The target is the isochorismatase-like domain-containing protein from Methanosarcinales.

Target sequence: MTKINGNSTAFIIVDAQNFVLHENGFGAGWGAWKFAQEKDMVKRTAKAIERFRAAKIPVIFVVMELRPQISQALNNNLPNIDFWKPIKEMDFTQISHEEGEFQGRIIDEFKPHPEDLIVAKHHTMSGFHNTDLDRILMALHCDTLLFGGAVTNLCVEGTVRGAFDRGYNCVVLSDCVASISKEAQNFATDVIFPMLGKVCTSEELEIS

Starting nanobody, numbered sequentially along the chain: EVQLVESGGGLVQAGGSLRLSCVASGIDISKRSIAWYRQPPGNERDWVATIFGRSAIYADSVKGRFTVSRDNAKNTLYLQMNSLEPEDTATYYCWDAARKIWGQGTLVTVSS

Co-folded model of the target and the binder:
Amino acid sequence: MTKINGNSTAFIIVDAQNFVLHENGFGAGWGAWKFAQEKDMVKRTAKAIERFRAAKIPVIFVVMELRPQISQALNNNLPNIDFWKPIKEMDFTQISHEEGEFQGRIIDEFKPHPEDLIVAKHHTMSGFHNTDLDRILMALHCDTLLFGGAVTNLCVEGTVRGAFDRGYNCVVLSDCVASISKEAQNFATDVIFPMLGKVCTSEELEIS
Amino acid sequence: EVQLVESGGGLVQAGGSLRLSCVASGIDISKRSIAWYRQPPGNERDWVATIFGRSAIYADSVKGRFTVSRDNAKNTLYLQMNSLEPEDTATYYCWDAARKIWGQGTLVTVSS
């Protein structure tokens, strides 16, 4: 059992949006949505969210900003390599407002509440890079962060590394993160995250 | 007011080809992601393919055999199905996730 102090803990859920976790998402071709289904990540994370809300643990959604003009401008900064090619070939100014809203929306299964916090990032890996996240966590008096979301070895890892650099106690919920492959998932959860903090399932937490 | 209407289904022999259509009204398909799903008899709906812009992704079971395309002037999405197998027998639907709208479906039967 991994013990946490509920009075100084927040739950950080990274990029849990339709663009990466829905089959109609812009990033569906990377396969994180399929990997998440195979490991039941969405259901396990939804349960964890309900438990943490009941314990008065703040739930903070870190989201990729996908408004068309901003996305189109920042898309030019993405590297010209095969991984980013499908995204770089898009013209985001030609998507409808309704489609953009769908892509940026947090997945329905997580049922965002008005008291949940939302922090937007702009085509960066870390939820801390040029965002209000650190300021919000200081205002909440948090010293411990729980992590969920996607992609495990990209934006989740970037955010965990950002938290480590800022002195937070990091706990990664291995059942609440999804990558694009088992190899990428296991390297992050078995090798990287244990160097930065603790790794456990959401059910292995004891909240005090 | 948003409608998706599939057509082009029918009976085809294994190894054959068929082209399905999905005509949209009330939305502009050039500005959205639209997906094809199929529901085999007595089973749940399975995702087949999604198209957005010029990019498409496919389920492993149809990759290399099925191609999604669209005609923006006709506001129509197509599914070209080649090398059909009996397990491709299903009712095929197009899906707009932003509005959560299904078409009524078109039946494809692949005989051995």

All structures here were predicted, and each effect was judged by comparing computed interfaces, with nothing measured.

## Candidate 1

With Thr50 to Leu and Ile57 to Gly in CDR2, predicted affinity was far lower. Thr50 had hydrogen-bonded to the backbone of target Glu23 and packed against Asn24, while Ile57 had covered target Ala28 and Gly29. Leucine lacks a hydroxyl and glycine a side chain, so either loss could explain why no reliable pose emerged.

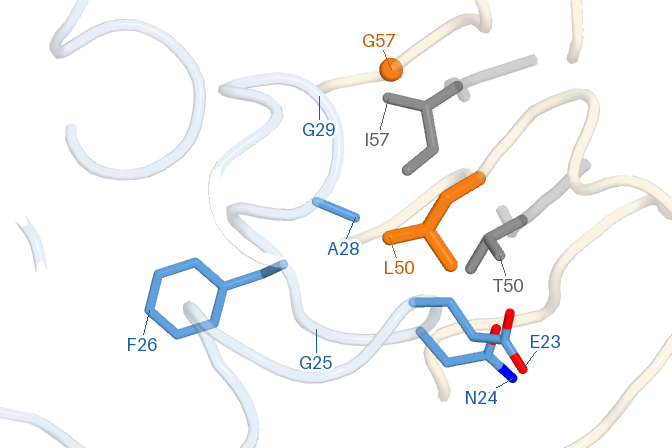
Thr50 to Leu and Ile57 to Gly near target Glu23, Asn24, Ala28 and Gly29, with old side chains gray, new ones orange and target residues blue. In every panel, a dashed line is a polar contact in that particular model; the text goes by what most predictions agree on, which may be fewer bonds.

## Candidate 2

Ala97 to Leu in CDR3 sent computed binding sharply down. The alanine's methyl had rested against target Asn24 and Phe102. The variant could not be placed with confidence, perhaps because leucine crowded that space.

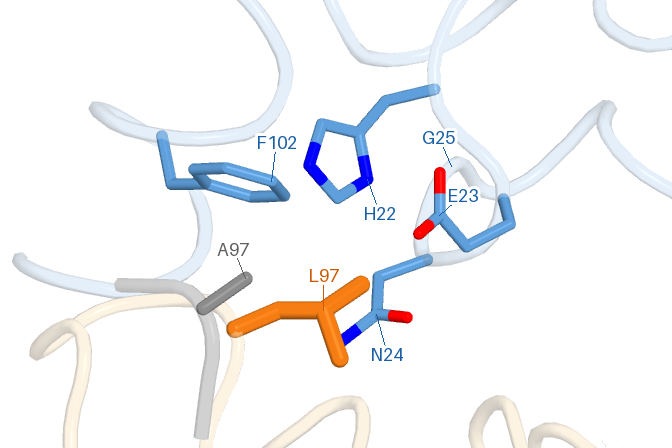
Ala97 to Leu, overlaid on the earlier pose, near target Asn24 and Phe102.

## Candidate 3

Arg99 to Asn in CDR3 was expected to give a much weaker binder. Arginine had lain against target Glu98 and formed a salt bridge with it. Short, neutral asparagine offers neither the reach nor the charge, a plausible reason the pose became uncertain.

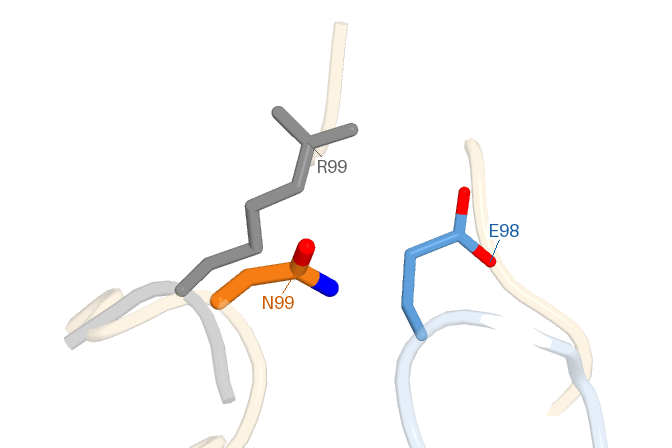
Arg99 to Asn beside target Glu98.

## Candidate 4

Arg32 to Tyr in CDR1 and Ile57 to Asn in CDR2 gave higher predicted affinity, and the pair entered the working design. Tyrosine replaced a salt bridge to target Glu98 with a hydrogen bond and added packing on target Ser96. Asn57 only grazed target Ala28 and Gly29, where isoleucine had packed. The ring's extra contact may have helped, but neither substitution was tested alone.

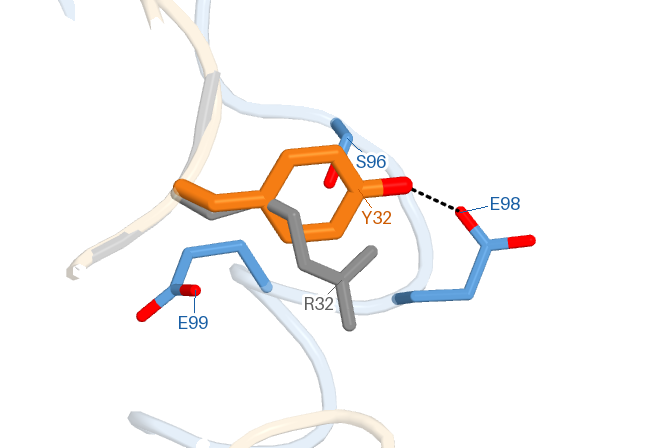
Arg32 to Tyr near target Ser96, Glu98 and Glu99.

## Candidate 5

Computed binding fell steeply with Thr50 to Ile and Phe52 to Gly in CDR2. Thr50 had been hydrogen-bonded to target Asn24, and Phe52 had packed against target Phe26, Met90, Ile95 and Glu99. The pair removed both a polar anchor and the cover for a largely hydrophobic patch, and either could account for the lack of a dependable pose.

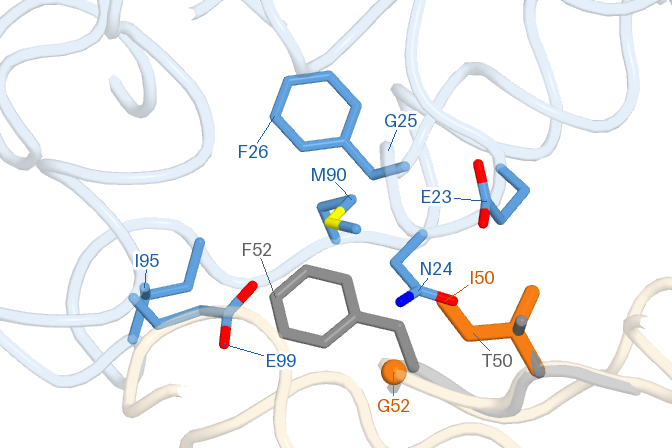
Thr50 to Ile and Phe52 to Gly, overlaid on the earlier pose, near target Asn24, Phe26, Met90 and Ile95.

## Candidate 6

Ser33 to Tyr in CDR1 and Ser55 to Phe in CDR2 made for a far weaker predicted binder. Ser33 had hydrogen-bonded to target Glu99 and the backbone of Asn24, whereas Ser55 had merely brushed target Pro86 and Glu89. No convincing pose remained. A ring at the closely engaged position 33 seemed the likelier obstacle, though the effects were not separated.

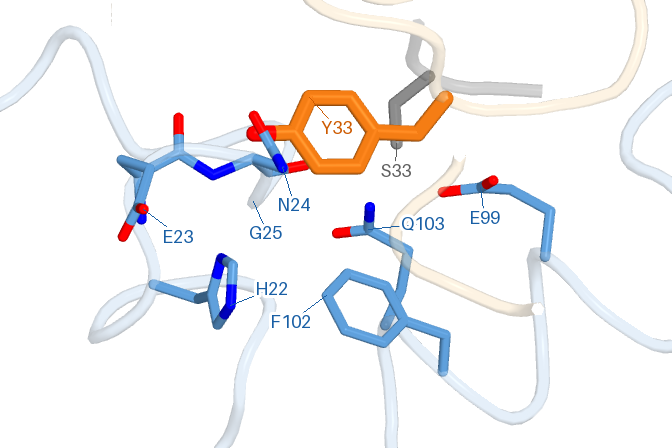
Ser33 to Tyr, overlaid on the earlier pose, near target Asn24 and Glu99.

## Candidate 7

For Lys31 to Gln with Ser33 to Ile, both in CDR1, predicted affinity was much lower. Lys31 had packed on target Ser96 and bonded to it through its own backbone, which glutamine could in principle also do. Isoleucine, however, removed the serine hydroxyl beside target Glu99, so suspicion fell more on position 33. The pose was too uncertain to confirm this.

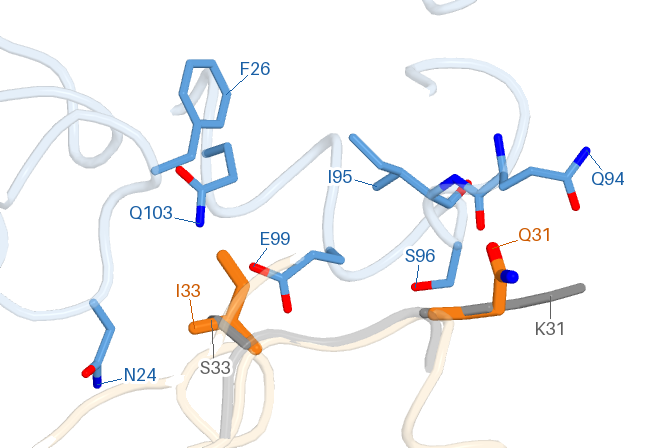
Lys31 to Gln and Ser33 to Ile, overlaid on the earlier pose, near target Asn24, Ser96 and Glu99.

## Candidate 8

Asn57 to Glu in CDR2 drove computed binding far down. Asparagine's light touch on target Ala28 and Gly29 hardly explained why the variant had no reliable pose. A longer, negatively charged side chain may have been unwelcome there.

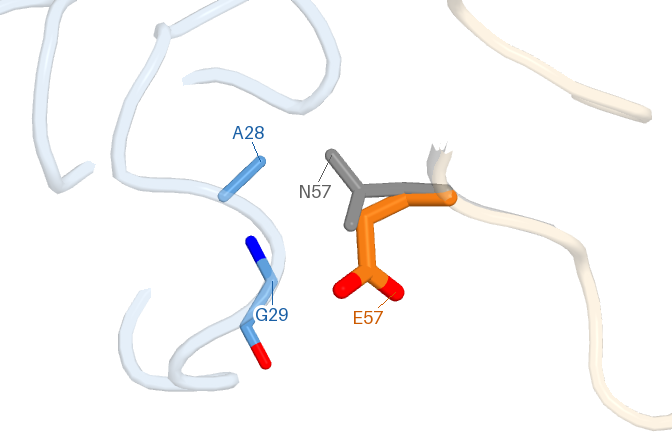
Asn57 to Glu, overlaid on the earlier pose, beside target Ala28 and Gly29.

## Candidate 9

Phe52 to Leu in CDR2 was expected to yield a stronger binder and joined the working design. Leucine kept the packing on target Phe26, Met90 and Glu99 but gave up Ile95. Since no contact was gained, a smaller hydrophobic side chain may simply have fitted more comfortably.

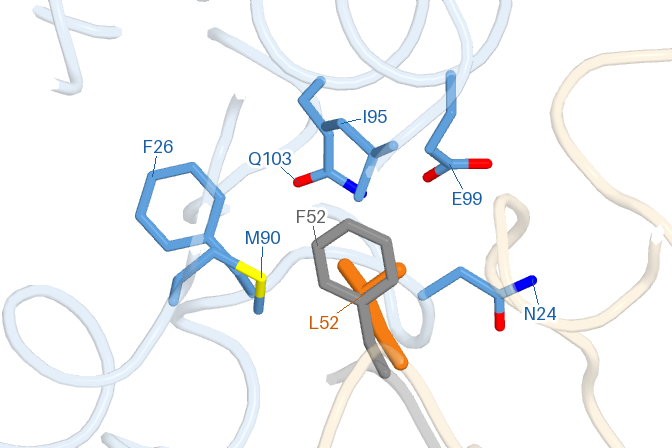
Phe52 to Leu among target Phe26, Met90, Ile95 and Glu99.

## Candidate 10

After Lys100 to Phe in CDR3, predicted affinity was far lower. Lysine had formed a salt bridge with target Asp108. An uncharged ring cannot pair with a carboxylate in that way, which probably contributed to the loss of a well-defined pose.

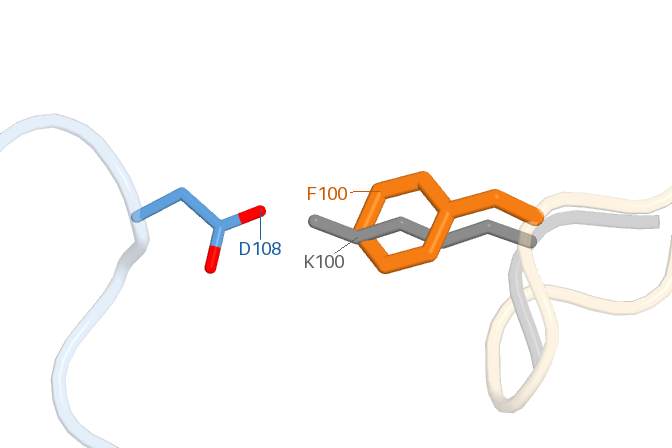
Lys100 to Phe, overlaid on the earlier pose, beside target Asp108.

## Candidate 11

Lys31 to Arg and Ser33 to Phe in CDR1 lowered computed binding greatly. Lys31 had lain against target Ile95 and Ser96, and Ser33 had packed on target Asn24 and bonded to Glu99. The variant found no trustworthy pose. Arginine preserved the charge, so bulk at position 33 was again the more likely cause, although it was never isolated.

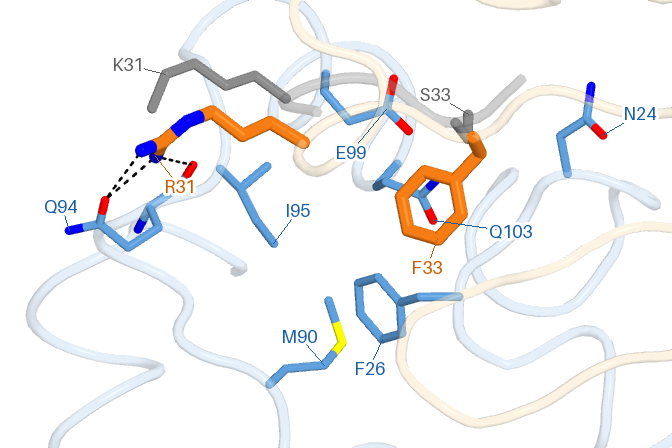
Lys31 to Arg and Ser33 to Phe near target Asn24, Ile95 and Glu99.

## Candidate 12

Arg54 to Glu in CDR2 left predicted affinity about the same and was not adopted. Neither side chain made lasting contact with the target, consistent with the charge reversal having little effect.

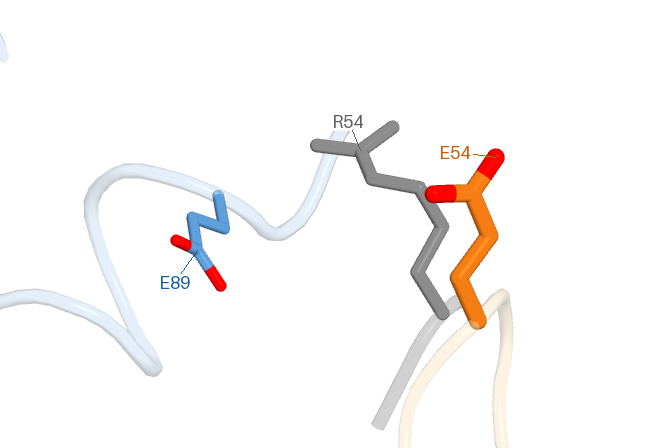
Arg54 to Glu near target Glu89.

## Candidate 13

With Asn57 to Ser in CDR2, the nanobody was expected to be a much weaker binder. Serine still skimmed target Ala28 but no longer reached Gly29. So small a contact change did not explain the size of the drop.

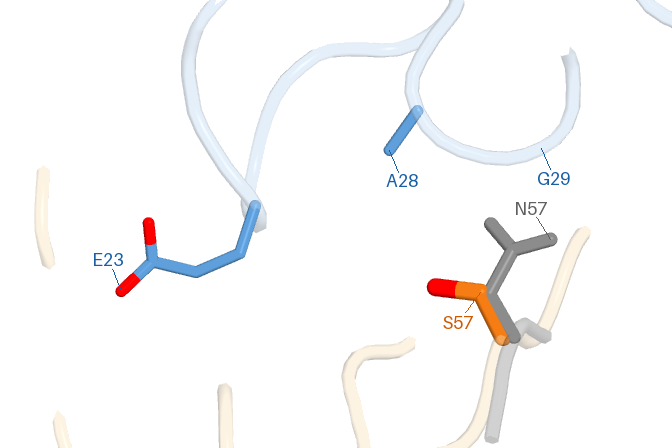
Asn57 to Ser near target Ala28 and Gly29.

## Candidate 14

Computed binding went up with Trp95 to Leu in CDR3, and the working design took on the substitution. Tryptophan had only brushed target His22 and Asn24, and leucine brushed Asn24 alone. Elsewhere, the binder's framework residues Tyr37 and Trp47 gained hydrogen bonds to Asn24, while Leu52 lost its packing on target Phe26 and Arg99 its salt bridge to target Glu98. Removing the large ring may have let the Asn24 loop settle against the framework.

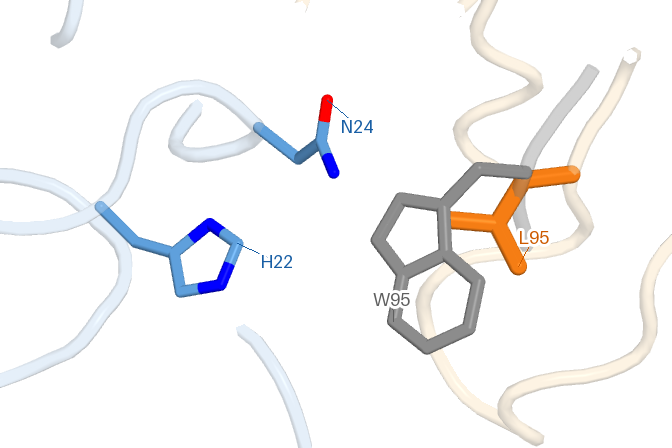
Trp95 to Leu beside target His22 and Asn24.

## Candidate 15

Arg54 to Glu, now on the Leu95 background, gave lower predicted affinity. Here arginine lightly touched target Glu89, and glutamate made no steady contact. Trading a weak attraction for possible repulsion could explain why the substitution now carried a cost, even though the binder's Arg99 regained its salt bridge to target Glu98.

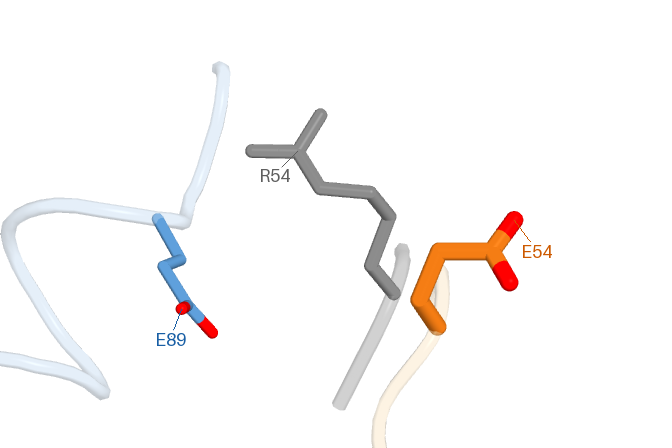
Arg54 to Glu near target Glu89.

## Candidate 16

Ala98 to His in CDR3 brought computed binding far down. Alanine had nestled against target Glu99 and Phe102, while histidine lay against Glu98. The binder lost hydrogen bonds from Tyr32 to Glu98 and from Trp47 to Asn24, along with Ala97's packing on Phe102, and gained only Leu52's packing on target Gln103. The ring appeared to displace the surrounding interface.

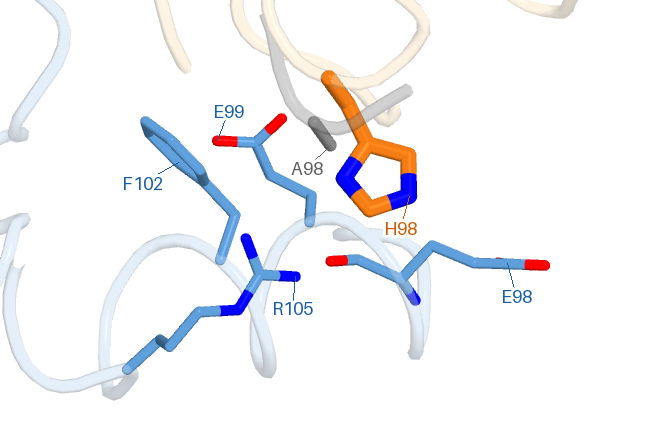
Ala98 to His near target Glu98, Glu99 and Phe102.

## Candidate 17

Thr50 to Gln in CDR2 with Ala97 to His in CDR3 produced a much weaker expected binder. Both still packed on target Asn24, but position 50 traded its hydrogen bond there for one to the Gly25 backbone. His97 kept target Phe102 and added packing and a hydrogen bond with His22. The binder's Ser33 gained a bond to the Asn24 backbone, and Asp60 gained packing on target Lys34. However, Ser33's side-chain bond to target Glu99 and Lys100's salt bridge to target Asp108 disappeared, suggesting that the added bulk cost more than it supplied.

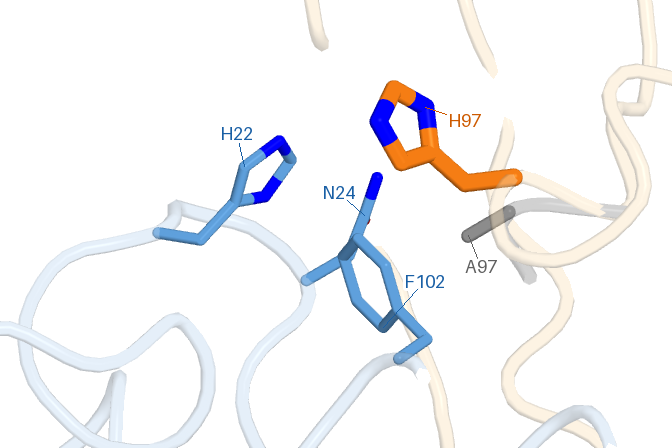
Ala97 to His near target His22, Asn24 and Phe102.

## The resulting design

Candidate 14 was the best overall, carrying Arg32 to Tyr, Phe52 to Leu, Ile57 to Asn and Trp95 to Leu. Its predicted affinity was far higher than the starting nanobody's, and its interface was modelled with confidence.

Final sequence: EVQLVESGGGLVQAGGSLRLSCVASGIDISKYSIAWYRQPPGNERDWVATILGRSANYADSVKGRFTVSRDNAKNTLYLQMNSLEPEDTATYYCLDAARKIWGQGTLVTVSS

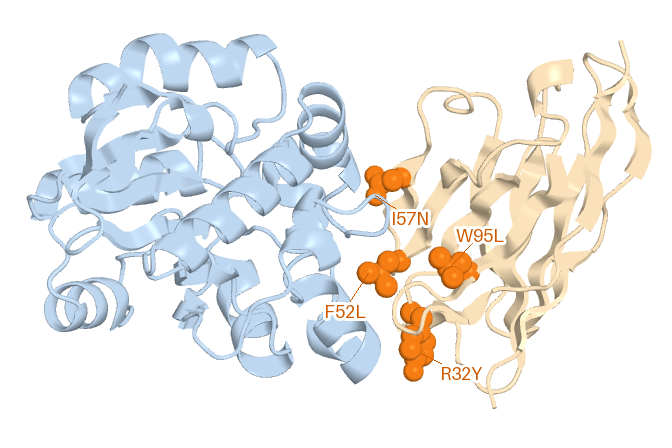
The final complex, with the target pale blue, the binder pale orange and substituted side chains as orange spheres.

## What the target wanted

The predictions favored polar partners around target Glu23 and Asn24, supplied by the binder's Tyr37, Trp47 and Thr50. Along target Ser96 to Glu99, they favored the backbone bonds of Lys31, the ring and hydroxyl of Tyr32 and a small hydrogen-bonding Ser33, although these positions were only varied in paired substitutions. Alanines at binder positions 97 and 98 suited target Phe102, and leucine outperformed the aromatic residues at 52, facing target Met90, and at 95.

Asn57 ended up packed on target Ala28 and bonded to the Gly29 backbone, and was preferred to serine or glutamate. Salt bridges joined binder Lys100 to target Asp108 and binder Asp60 to target Lys34. Arg99 also looked worth keeping, though its bridge was absent from the final model.

The predictions argued against larger residues at binder positions 33, 97 and 98, and against replacing Thr50 or stripping the side chain at 52, with only 97 and 98 tested singly. Acidic residues at 54 or 57 and an uncharged ring at 100 were also disfavored.